Researcher: The binder covers a surface of two helices and neighbouring loops on a CheY-like receiver protein from Bacillales.

The target's sequence is: MAIAVVVNDEGIVTPIVEGTILRIIQQDHSVEDLRNPALDLTEGRRGATLRKAIELGATTFVAPPETFCELSYKKAQEEQISFINIPANQSFAQVAEQLKSGTIQQSNELPADEVVASAPVTK

The starting design, a 91-residue minibinder, is: SNADEADENRRLRRFRRLVARPGLNSEEMFMILSQLNDAYEFYKRRRAASRGRARRRLARVLAQLRALYRRLYRRYEAAKRREAAERRQQQ

Predicted complex (target, then binder):
């Protein structure tokens, strides 16, 4: 049971497409950092990072607004990923402290207005 | 510009080839759909910033990407159902 989070070089939790590091937080709160797969791609960025996180055993993803689009969000739900919804621009240190103190909430859903519309929806 | 149009055509040809491949599993289809979605978002923003001929050209690019996405999405949903049924039989 591991928690995935994307962070930038300044230690801020970001949407998948904005960060440089995919961080995996283990149950003992140790972390493993990998280069964010989205960083090397011009296409398929959210999907690639989500897939890598699942491959590494993540069951939870920390999601500020716009972390997922409709396609990747549905995929995460189908893979039974829980979400930790946070405000934009929170530091990893703040999130880590909330995890240790047990004050952070997990959910099966994200607010609809924080999920980026996937094209193409039928008209 | 001519360079932009060439890039657009190259991307569309690549996606047509990817979508036309038989024998894709659902994970491969998901990755292609993810790429189509990012391309669609990119060109949607480019169209919003464009006028005249460029805007009309980009509308046609978006229509073609949407058609490819819809076609692959149907196959993807069917593949997911088949693969889930197979996993249940193996349990």
């Amino acid at each position: 049971m591991a928690i995935a989070v994307v962070v930038n070089d300044e230690g801020i939790v970001t949407p998948i497409v904005e960060g440089t590091i995919l961080r995996i937080i283990q149950q003992d709160h140790s972390v493993e950092d990998l280069r964010n797969p989205a960083l090397d791609l011009t296409e398929g960025r959210r999907g690639a990072t989500l897939r890598k996180a699942i491959e590494l055993g993540a069951t939870t993803f920390v999601a500020p607004p716009e972390t997922f689009c409709e396609l990747s969000y549905k995929k995460a739900q189908e893979e039974q990923i829980s979400f930790i919804n946070i405000p934009a621009n929170q530091s990893f240190a703040q999130v880590a402290e909330q995890l240790k103190s047990g004050t952070i909430q997990q959910s099966n859903e994200l607010p609809a207005d924080e999920v980026v519309a996937s094209a193409p929806v039928t008209k | 510009s001519n360079a932009d149009e060439a890039d657009e055509n190259r991307r569309l040809r690549r996606f047509r080839r990817l979508v036309a491949r038989p024998g894709l599993n659902s994970e491969e289809m998901f990755m292609i759909l993810s790429q189509l979605n990012d391309a669609y978002e990119f060109y949607k923003r480019r169209r919003a910033a464009s006028r005249g001929r460029a805007r009309r050209r980009l509308a046609r690019v978006l229509a073609q990407l949407r058609a490819l996405y819809r076609r692959l999405y149907r196959r993807y949903e069917a593949a997911k159902r088949r693969e889930a049924a197979e996993r249940r039989q193996q349990q």

How do they meet?

Modeller: The binder's helix 2 lies across the target's Glu43 loop, the helices bearing Gly47 and Leu71, and the tail around Ala119. Helix 1 reaches target Glu43, while helix 3 meets target Lys74, Glu78 and Pro120. All structures here, and all verdicts on whether a mutation alters binding, are computed rather than measured.

Researcher: What happens in the first trial, Phe30Trp+Asn37Ile+Glu41Phe?

Modeller: It is far inferior to the start by the score. On helix 2, Phe30 originally rests against target Gly47, Leu71 and Lys75, Asn37 hydrogen-bonds to the backbone of target Ala119, and Glu41 grazes the tail. Added bulk or a lost hydrogen bond could be responsible, but the variant has no reliable pose to inspect.

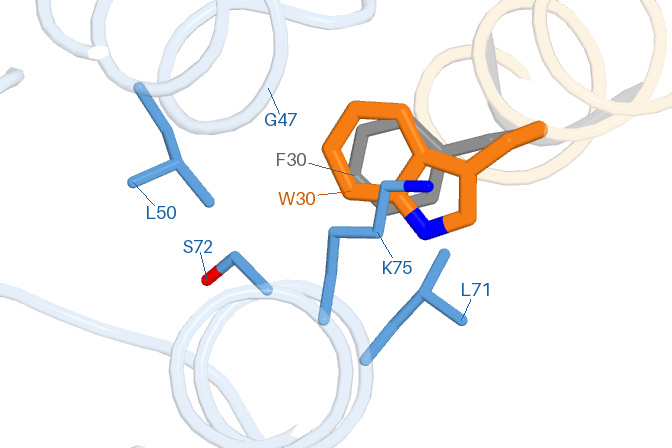
Phe30Trp near target Gly47, Leu71 and Lys75, with the old side chain gray, the new one orange and target residues blue. Dashes in these pictures mark polar contacts in a single prediction; a bond that most other predictions lack is treated as absent in the text.

Researcher: And Glu27Gln alone?

Modeller: That is expected to hurt badly. Glu27, on helix 2, forms a salt bridge with target Lys75, though it also sits near target Glu79. Glutamine has a similar shape without the charge, and the binder's placement becomes uncertain, suggesting that the attraction outweighs the repulsion.

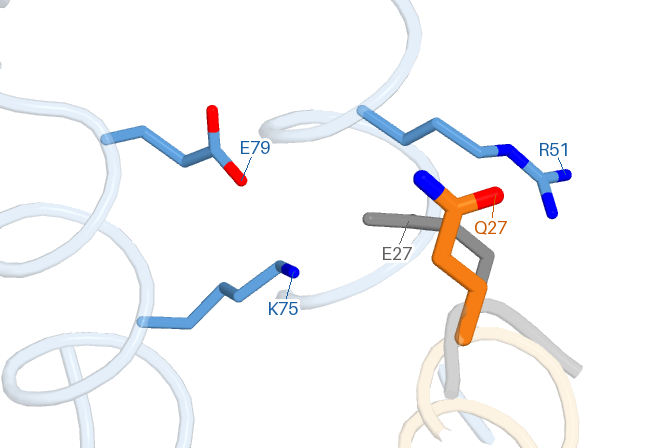
Glu27Gln with target Arg51, Lys75 and Glu79.

Researcher: What does Met31Asp do?

Modeller: It makes the design less likely to bind, by the model. This helix 2 methionine lies against target Gly47, Ala48 and Arg51. Aspartate trades that packing for a salt bridge to Arg51, which apparently does not repay the loss.

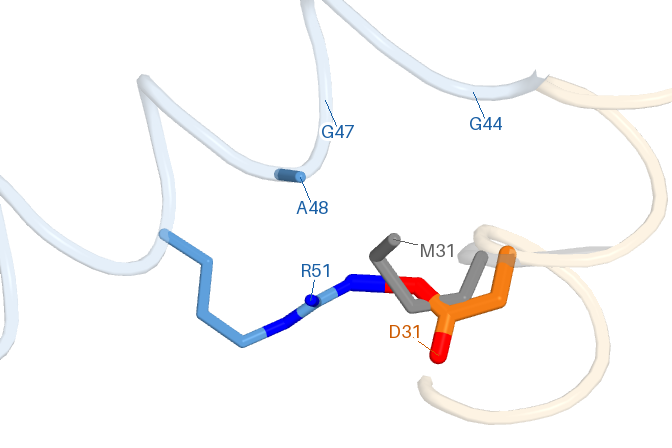
Met31Asp beside target Gly47, Ala48 and Arg51.

Researcher: How about Arg14Glu+Leu33Phe+Tyr69Gln?

Modeller: By the score, it is much inferior. Each binder helix has a contact at stake: Arg14 pairs with target Glu43, Leu33 touches target Leu71, and Tyr69 leans on target Pro120. Reversing the charge beside Glu43 plausibly causes repulsion, but no dependable pose emerges and the mutations cannot be separated.

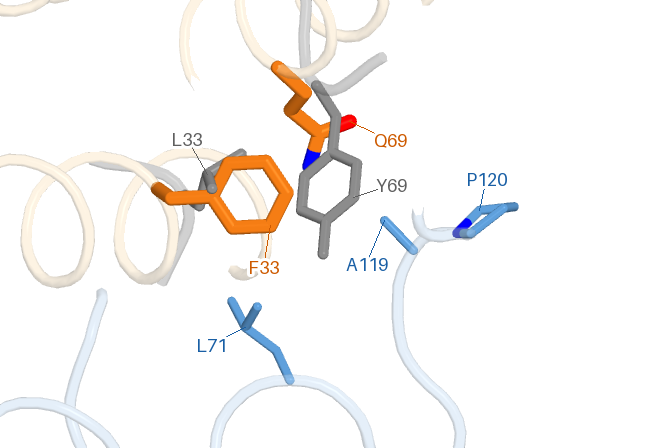
Tyr69Gln and Leu33Phe with target Leu71, Ala119 and Pro120.

Researcher: What about Gln35Glu?

Modeller: The mutation is expected to hurt. Either side chain reaches from helix 2 to lie against target Glu43, but glutamate puts one negative charge beside another, which is the likely cost.

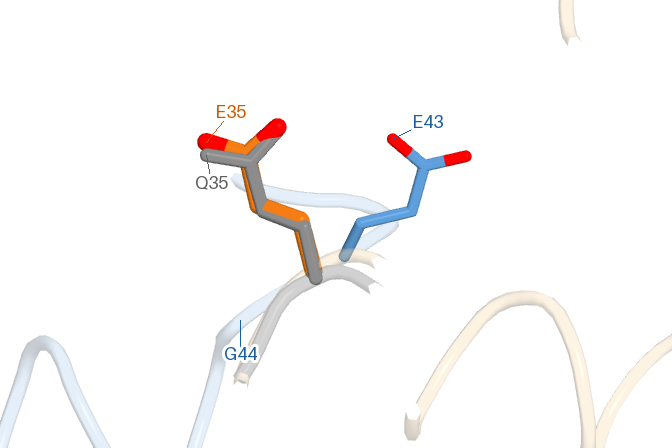
Gln35Glu next to target Glu43 and Gly44.

Researcher: And Lys80Ala, on helix 3?

Modeller: The model makes it far less likely to bind. Lys80 packs and forms a salt bridge with target Glu78, despite lying near target Lys74, whereas alanine holds no lasting contact. Binder Tyr76 gains a hydrogen bond to Glu78, but binder Arg70 leaves target Thr122. The lysine may help hold this helix in place.

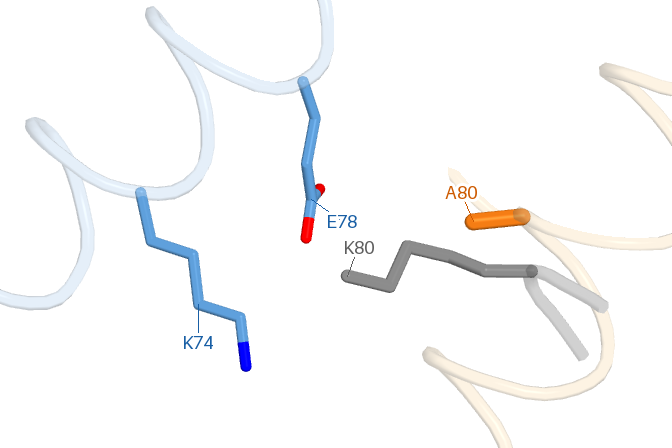
Lys80Ala with target Lys74 and Glu78.

Researcher: How does Arg11Phe+Tyr40Arg+Tyr76Arg fare?

Modeller: It is expected to hurt greatly. In the starting design, Arg11 pairs with target Glu43, Tyr40 covers target Ala119 and Pro120, and Tyr76 only brushes target Lys75 and Glu78. Losing a salt bridge and aromatic packing could matter, though the variant cannot be placed with confidence.

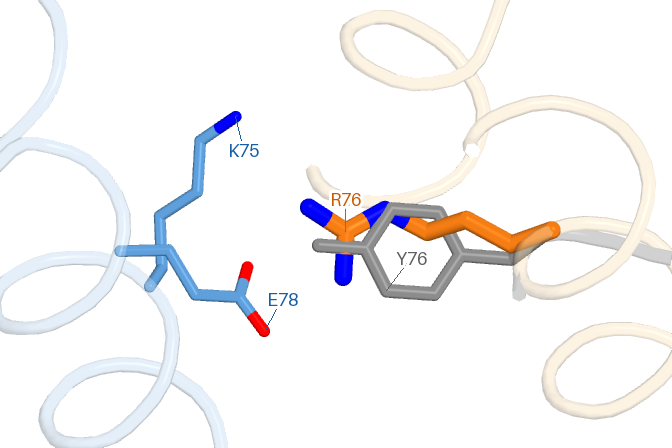
Tyr76Arg near target Lys75 and Glu78, with the variant laid onto the earlier design's pose.

Researcher: What comes of Ser34Asp?

Modeller: It is superior by the score and replaces the start as the current lead. Serine, on helix 2, sits against target Gly44. Aspartate keeps that contact and adds a hydrogen bond to the backbone of target Gly47. That residue is near the beginning of a helix, where exposed backbone NH groups suit a carboxylate, which probably explains the gain. Binder Phe30 also gains target Ser72 and binder Asp38 packs against target Arg45, while binder Met31 withdraws from target Gly47 and Ala48.

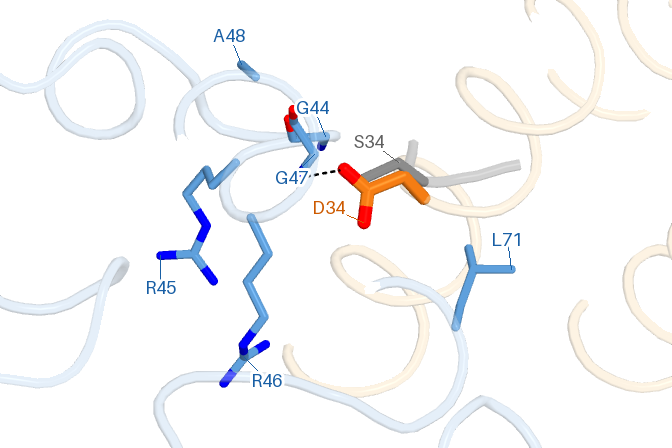
Ser34Asp among target Gly44, Arg45, Arg46 and Gly47.

Researcher: And Gln35Lys on that background?

Modeller: This is expected to help, so it joins Asp34 in the current lead. Lysine lies against target Glu43 as glutamine does. No salt bridge appears, but general electrostatic attraction would fit the order here: lysine ahead of glutamine, and glutamine ahead of glutamate.

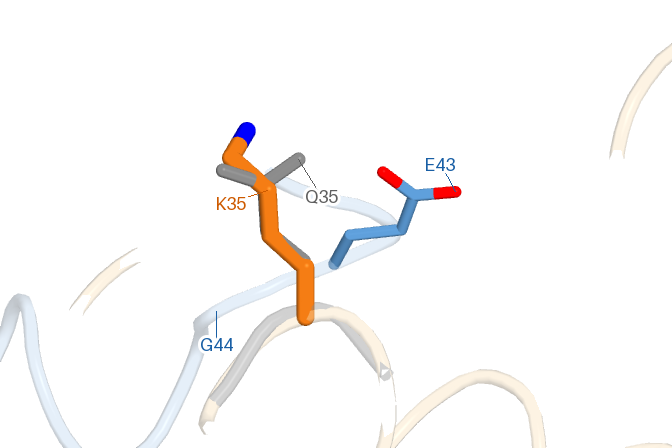
Gln35Lys beside target Glu43 and Gly44.

Researcher: What about Arg11Phe+Lys35Glu+Tyr40Asn?

Modeller: Binding becomes much less likely, by the model. Phe11 gives up the salt bridge to target Glu43 and scarcely reaches it, Glu35 brings a like charge against it, and Asn40 only skims target Ala119, where tyrosine packs. The Gln35Glu trial makes the acid a suspect, but all three may contribute.

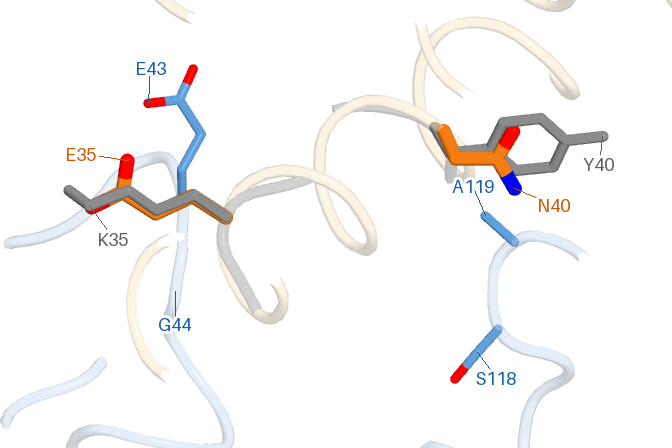
Lys35Glu and Tyr40Asn with target Glu43, Gly44, Ser118 and Ala119.

Researcher: How does Phe30Tyr+Asp38Met+Tyr73Trp compare?

Modeller: The score marks it as far inferior. In the current lead, Phe30 nestles among target Gly47, Leu71, Ser72 and Lys75, and Tyr73 grazes target Leu71 and Lys74. Asp38 hydrogen-bonds to the target's loop backbone and pairs with its Arg45. Larger rings might crowd the site and methionine cannot replace those polar bonds, but without a trustworthy pose this is conjecture.

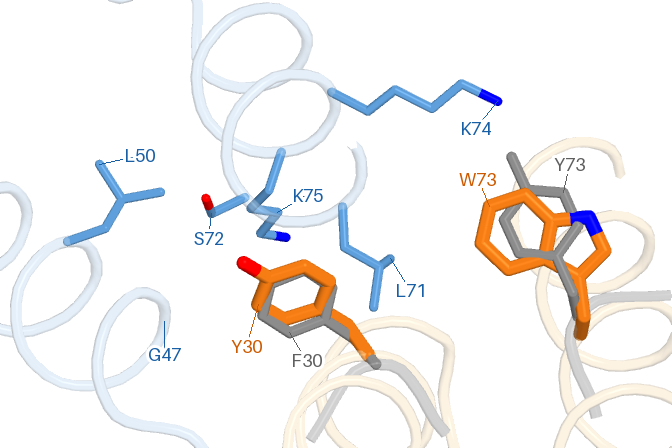
Phe30Tyr and Tyr73Trp near target Gly47, Leu71, Lys74 and Lys75.

Researcher: And Glu27Ile+Met31Ala+Leu33Lys?

Modeller: Together they are expected to hurt severely. They remove the acid paired with target Lys75, shorten a methionine that now only brushes target Arg51, and put a charge where leucine meets the nonpolar target Leu71. No convincing pose results. Given Glu27Gln, losing the acid might be enough.

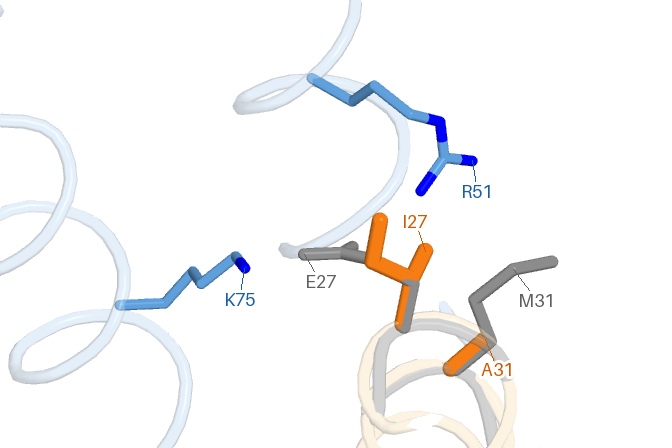
Glu27Ile and Met31Ala near target Arg51 and Lys75, with the variant overlaid on the earlier design's pose.

Researcher: What happens with Asp7Glu+Asp38Ser+Arg66Glu?

Modeller: The design is more likely to bind, by the model, and all three mutations pass into the current lead. Position 7, on helix 1, has no stable target contact before or after. Ser38 keeps the packing against target Glu43 and the hydrogen bond to the Gly44 backbone, but loses aspartate's contacts with target Arg45. Glu66, on helix 3, touches target Pro120 as arginine does. Further along, binder Lys80 regains packing against target Glu78, and binder Glu77 moves near that same acid. These contacts do not clearly explain the gain.

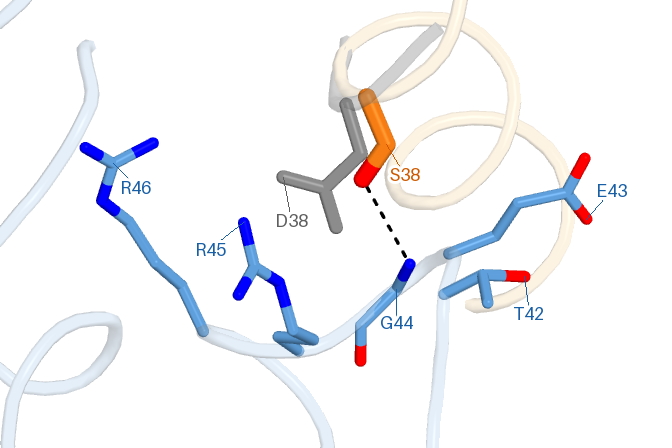
Asp38Ser with target Glu43, Gly44 and Arg45.

Researcher: What does Glu77Lys do?

Modeller: It is inferior to the current lead by the score. Glu77, on helix 3, forms a salt bridge with target Lys74 while lying near target Glu78. Lysine settles on neither, and binder Lys80 stops packing against Glu78. The original pairing seems worth the nearby repulsion.

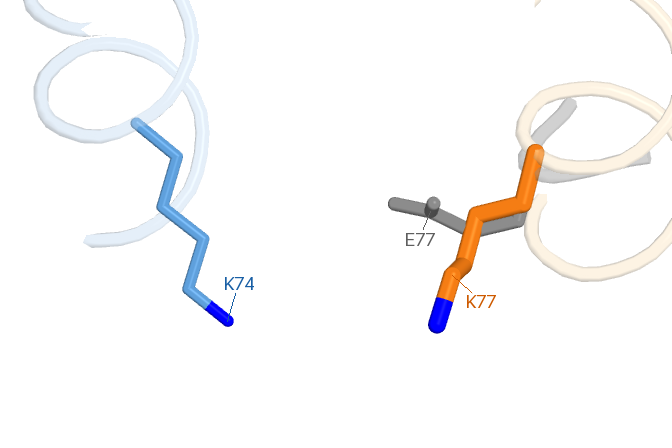
Glu77Lys beside target Lys74.

Researcher: And Asn37Tyr?

Modeller: By the model, this variant is far less likely to bind. Asn37 hydrogen-bonds to target Ser118 and the backbone of Ala119. A large ring probably cannot reproduce the compact amide's geometry, although the new pose is too uncertain to tell.

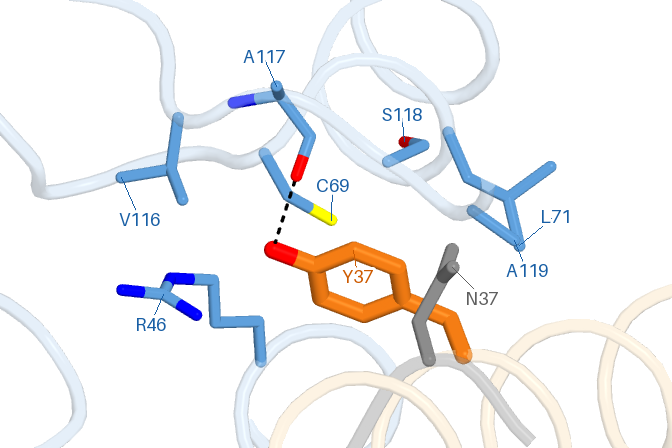
Asn37Tyr near target Leu71, Ser118 and Ala119.

Researcher: How about Lys35Gln+Tyr40Met+Lys80Asn?

Modeller: The combination is expected to hurt a great deal. Gln35 still touches target Glu43 but lacks the positive charge, Met40 keeps target Ala119 but loses Pro120, and Asn80 offers target Glu78 a hydrogen bond in place of a salt bridge. Elsewhere, binder Leu33 and Glu66 lose their packing, and Asn37 its hydrogen bond to target Ser118. New links from binder Glu27 to target Arg51 and binder Tyr76 to target Glu78 apparently do not compensate.

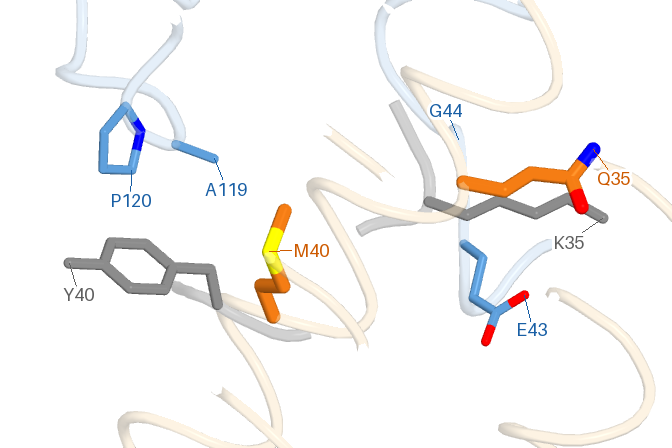
Tyr40Met and Lys35Gln with target Glu43, Gly44, Ala119 and Pro120.

Researcher: What is the outcome for Asp34Tyr?

Modeller: It is greatly inferior by the score. Tyrosine removes the carboxylate bonded to the backbone of target Gly47 and is probably too bulky so close to target Gly44. The prediction gives no credible arrangement for this complex.

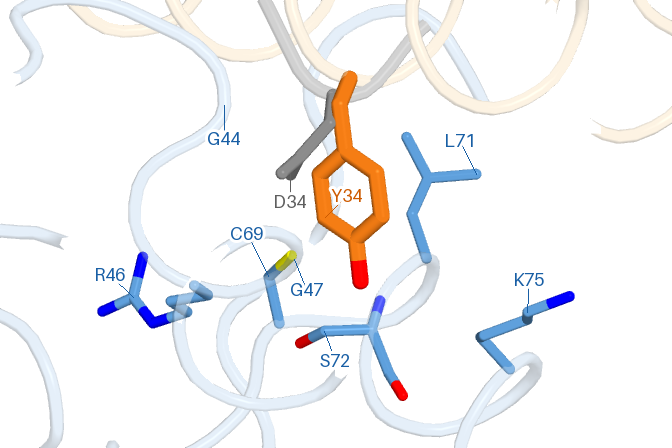
Asp34Tyr among target Gly44, Arg46, Gly47 and Leu71.

Researcher: And Glu66Arg?

Modeller: Restoring arginine is expected to hurt. This isolates one of the three mutations adopted together and suggests that Glu66 contributes. Either residue lies against target Pro120, so packing does not explain the difference. Longer-range attraction between glutamate and target Lys123 is one possibility.

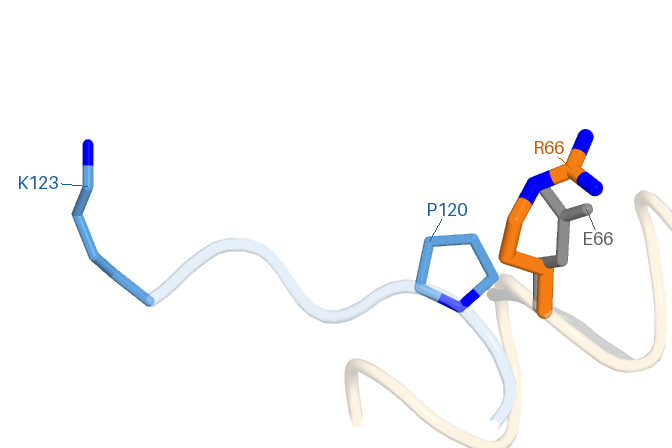
Glu66Arg with target Pro120 and Lys123.

Researcher: What about Asp34Ser?

Modeller: The model finds it much less likely to bind. Serine still touches target Gly44, but the hydrogen bond to the Gly47 backbone disappears, and binder Phe30 loses target Ser72. Binder Met31 recovers its packing against target Gly47 and Ala48, seemingly a poor exchange. This supports the earlier reading of Asp34.

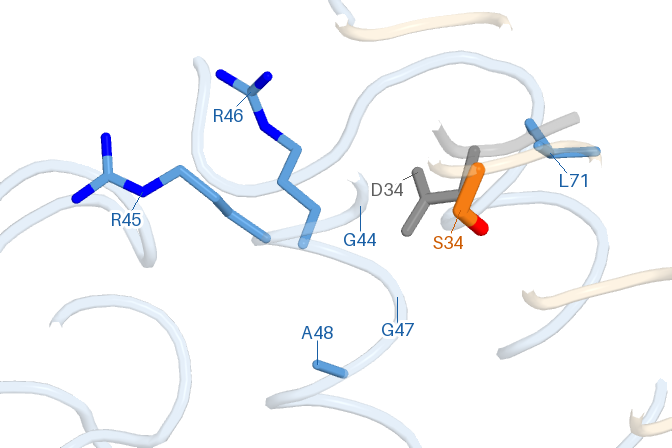
Asp34Ser beside target Gly44, Gly47 and Ala48.

Researcher: Which design is best overall?

Modeller: The one carrying Asp7Glu+Ser34Asp+Gln35Lys+Asp38Ser+Arg66Glu. It is far superior to the start by the score, and its interface is predicted with confidence.

Its sequence is: SNADEAEENRRLRRFRRLVARPGLNSEEMFMILDKLNSAYEFYKRRRAASRGRARRRLARVLAQLEALYRRLYRRYEAAKRREAAERRQQQ

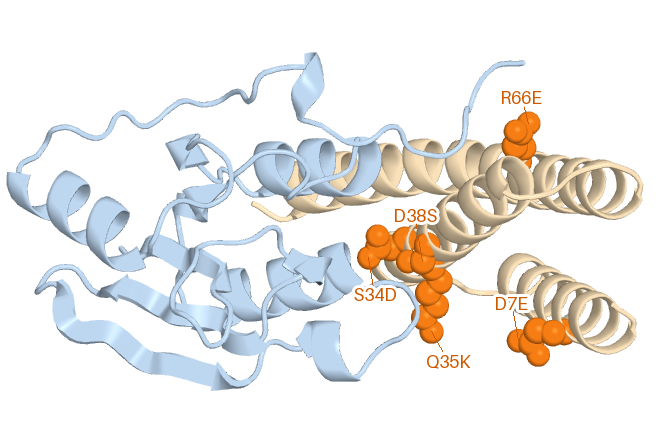
The whole final complex, with the target pale blue, the binder pale orange and side chains that differ from the start as orange spheres.

Researcher: So what does this target want from a binder?

Modeller: On helix 2, the predictions favor compact polar side chains that bond to the target's backbone: Asp34 at target Gly47 and Asn37 at target Ala119. Around them sits nonpolar packing, with binder Phe30 and Leu33 on target Leu71, Met31 on target Arg51, and Tyr40 on target Ala119 and Pro120. The evidence for positions 30, 33 and 40 comes only from combined mutations, as does that for Glu7 and Ser38.

They also favor charges matched to each patch. Binder Arg11, Arg14 and Lys35 surround target Glu43, while binder Glu27, Glu77 and Lys80 pair with target Lys75, Lys74 and Glu78 respectively. At binder position 66, glutamate is preferred to arginine. The changes to avoid, as predicted, are an acid at 31 or 35, tyrosine at 34 or 37, a return to serine at 34, and loss of the salt bridges at 27, 77 or 80, even where a like charge lies nearby.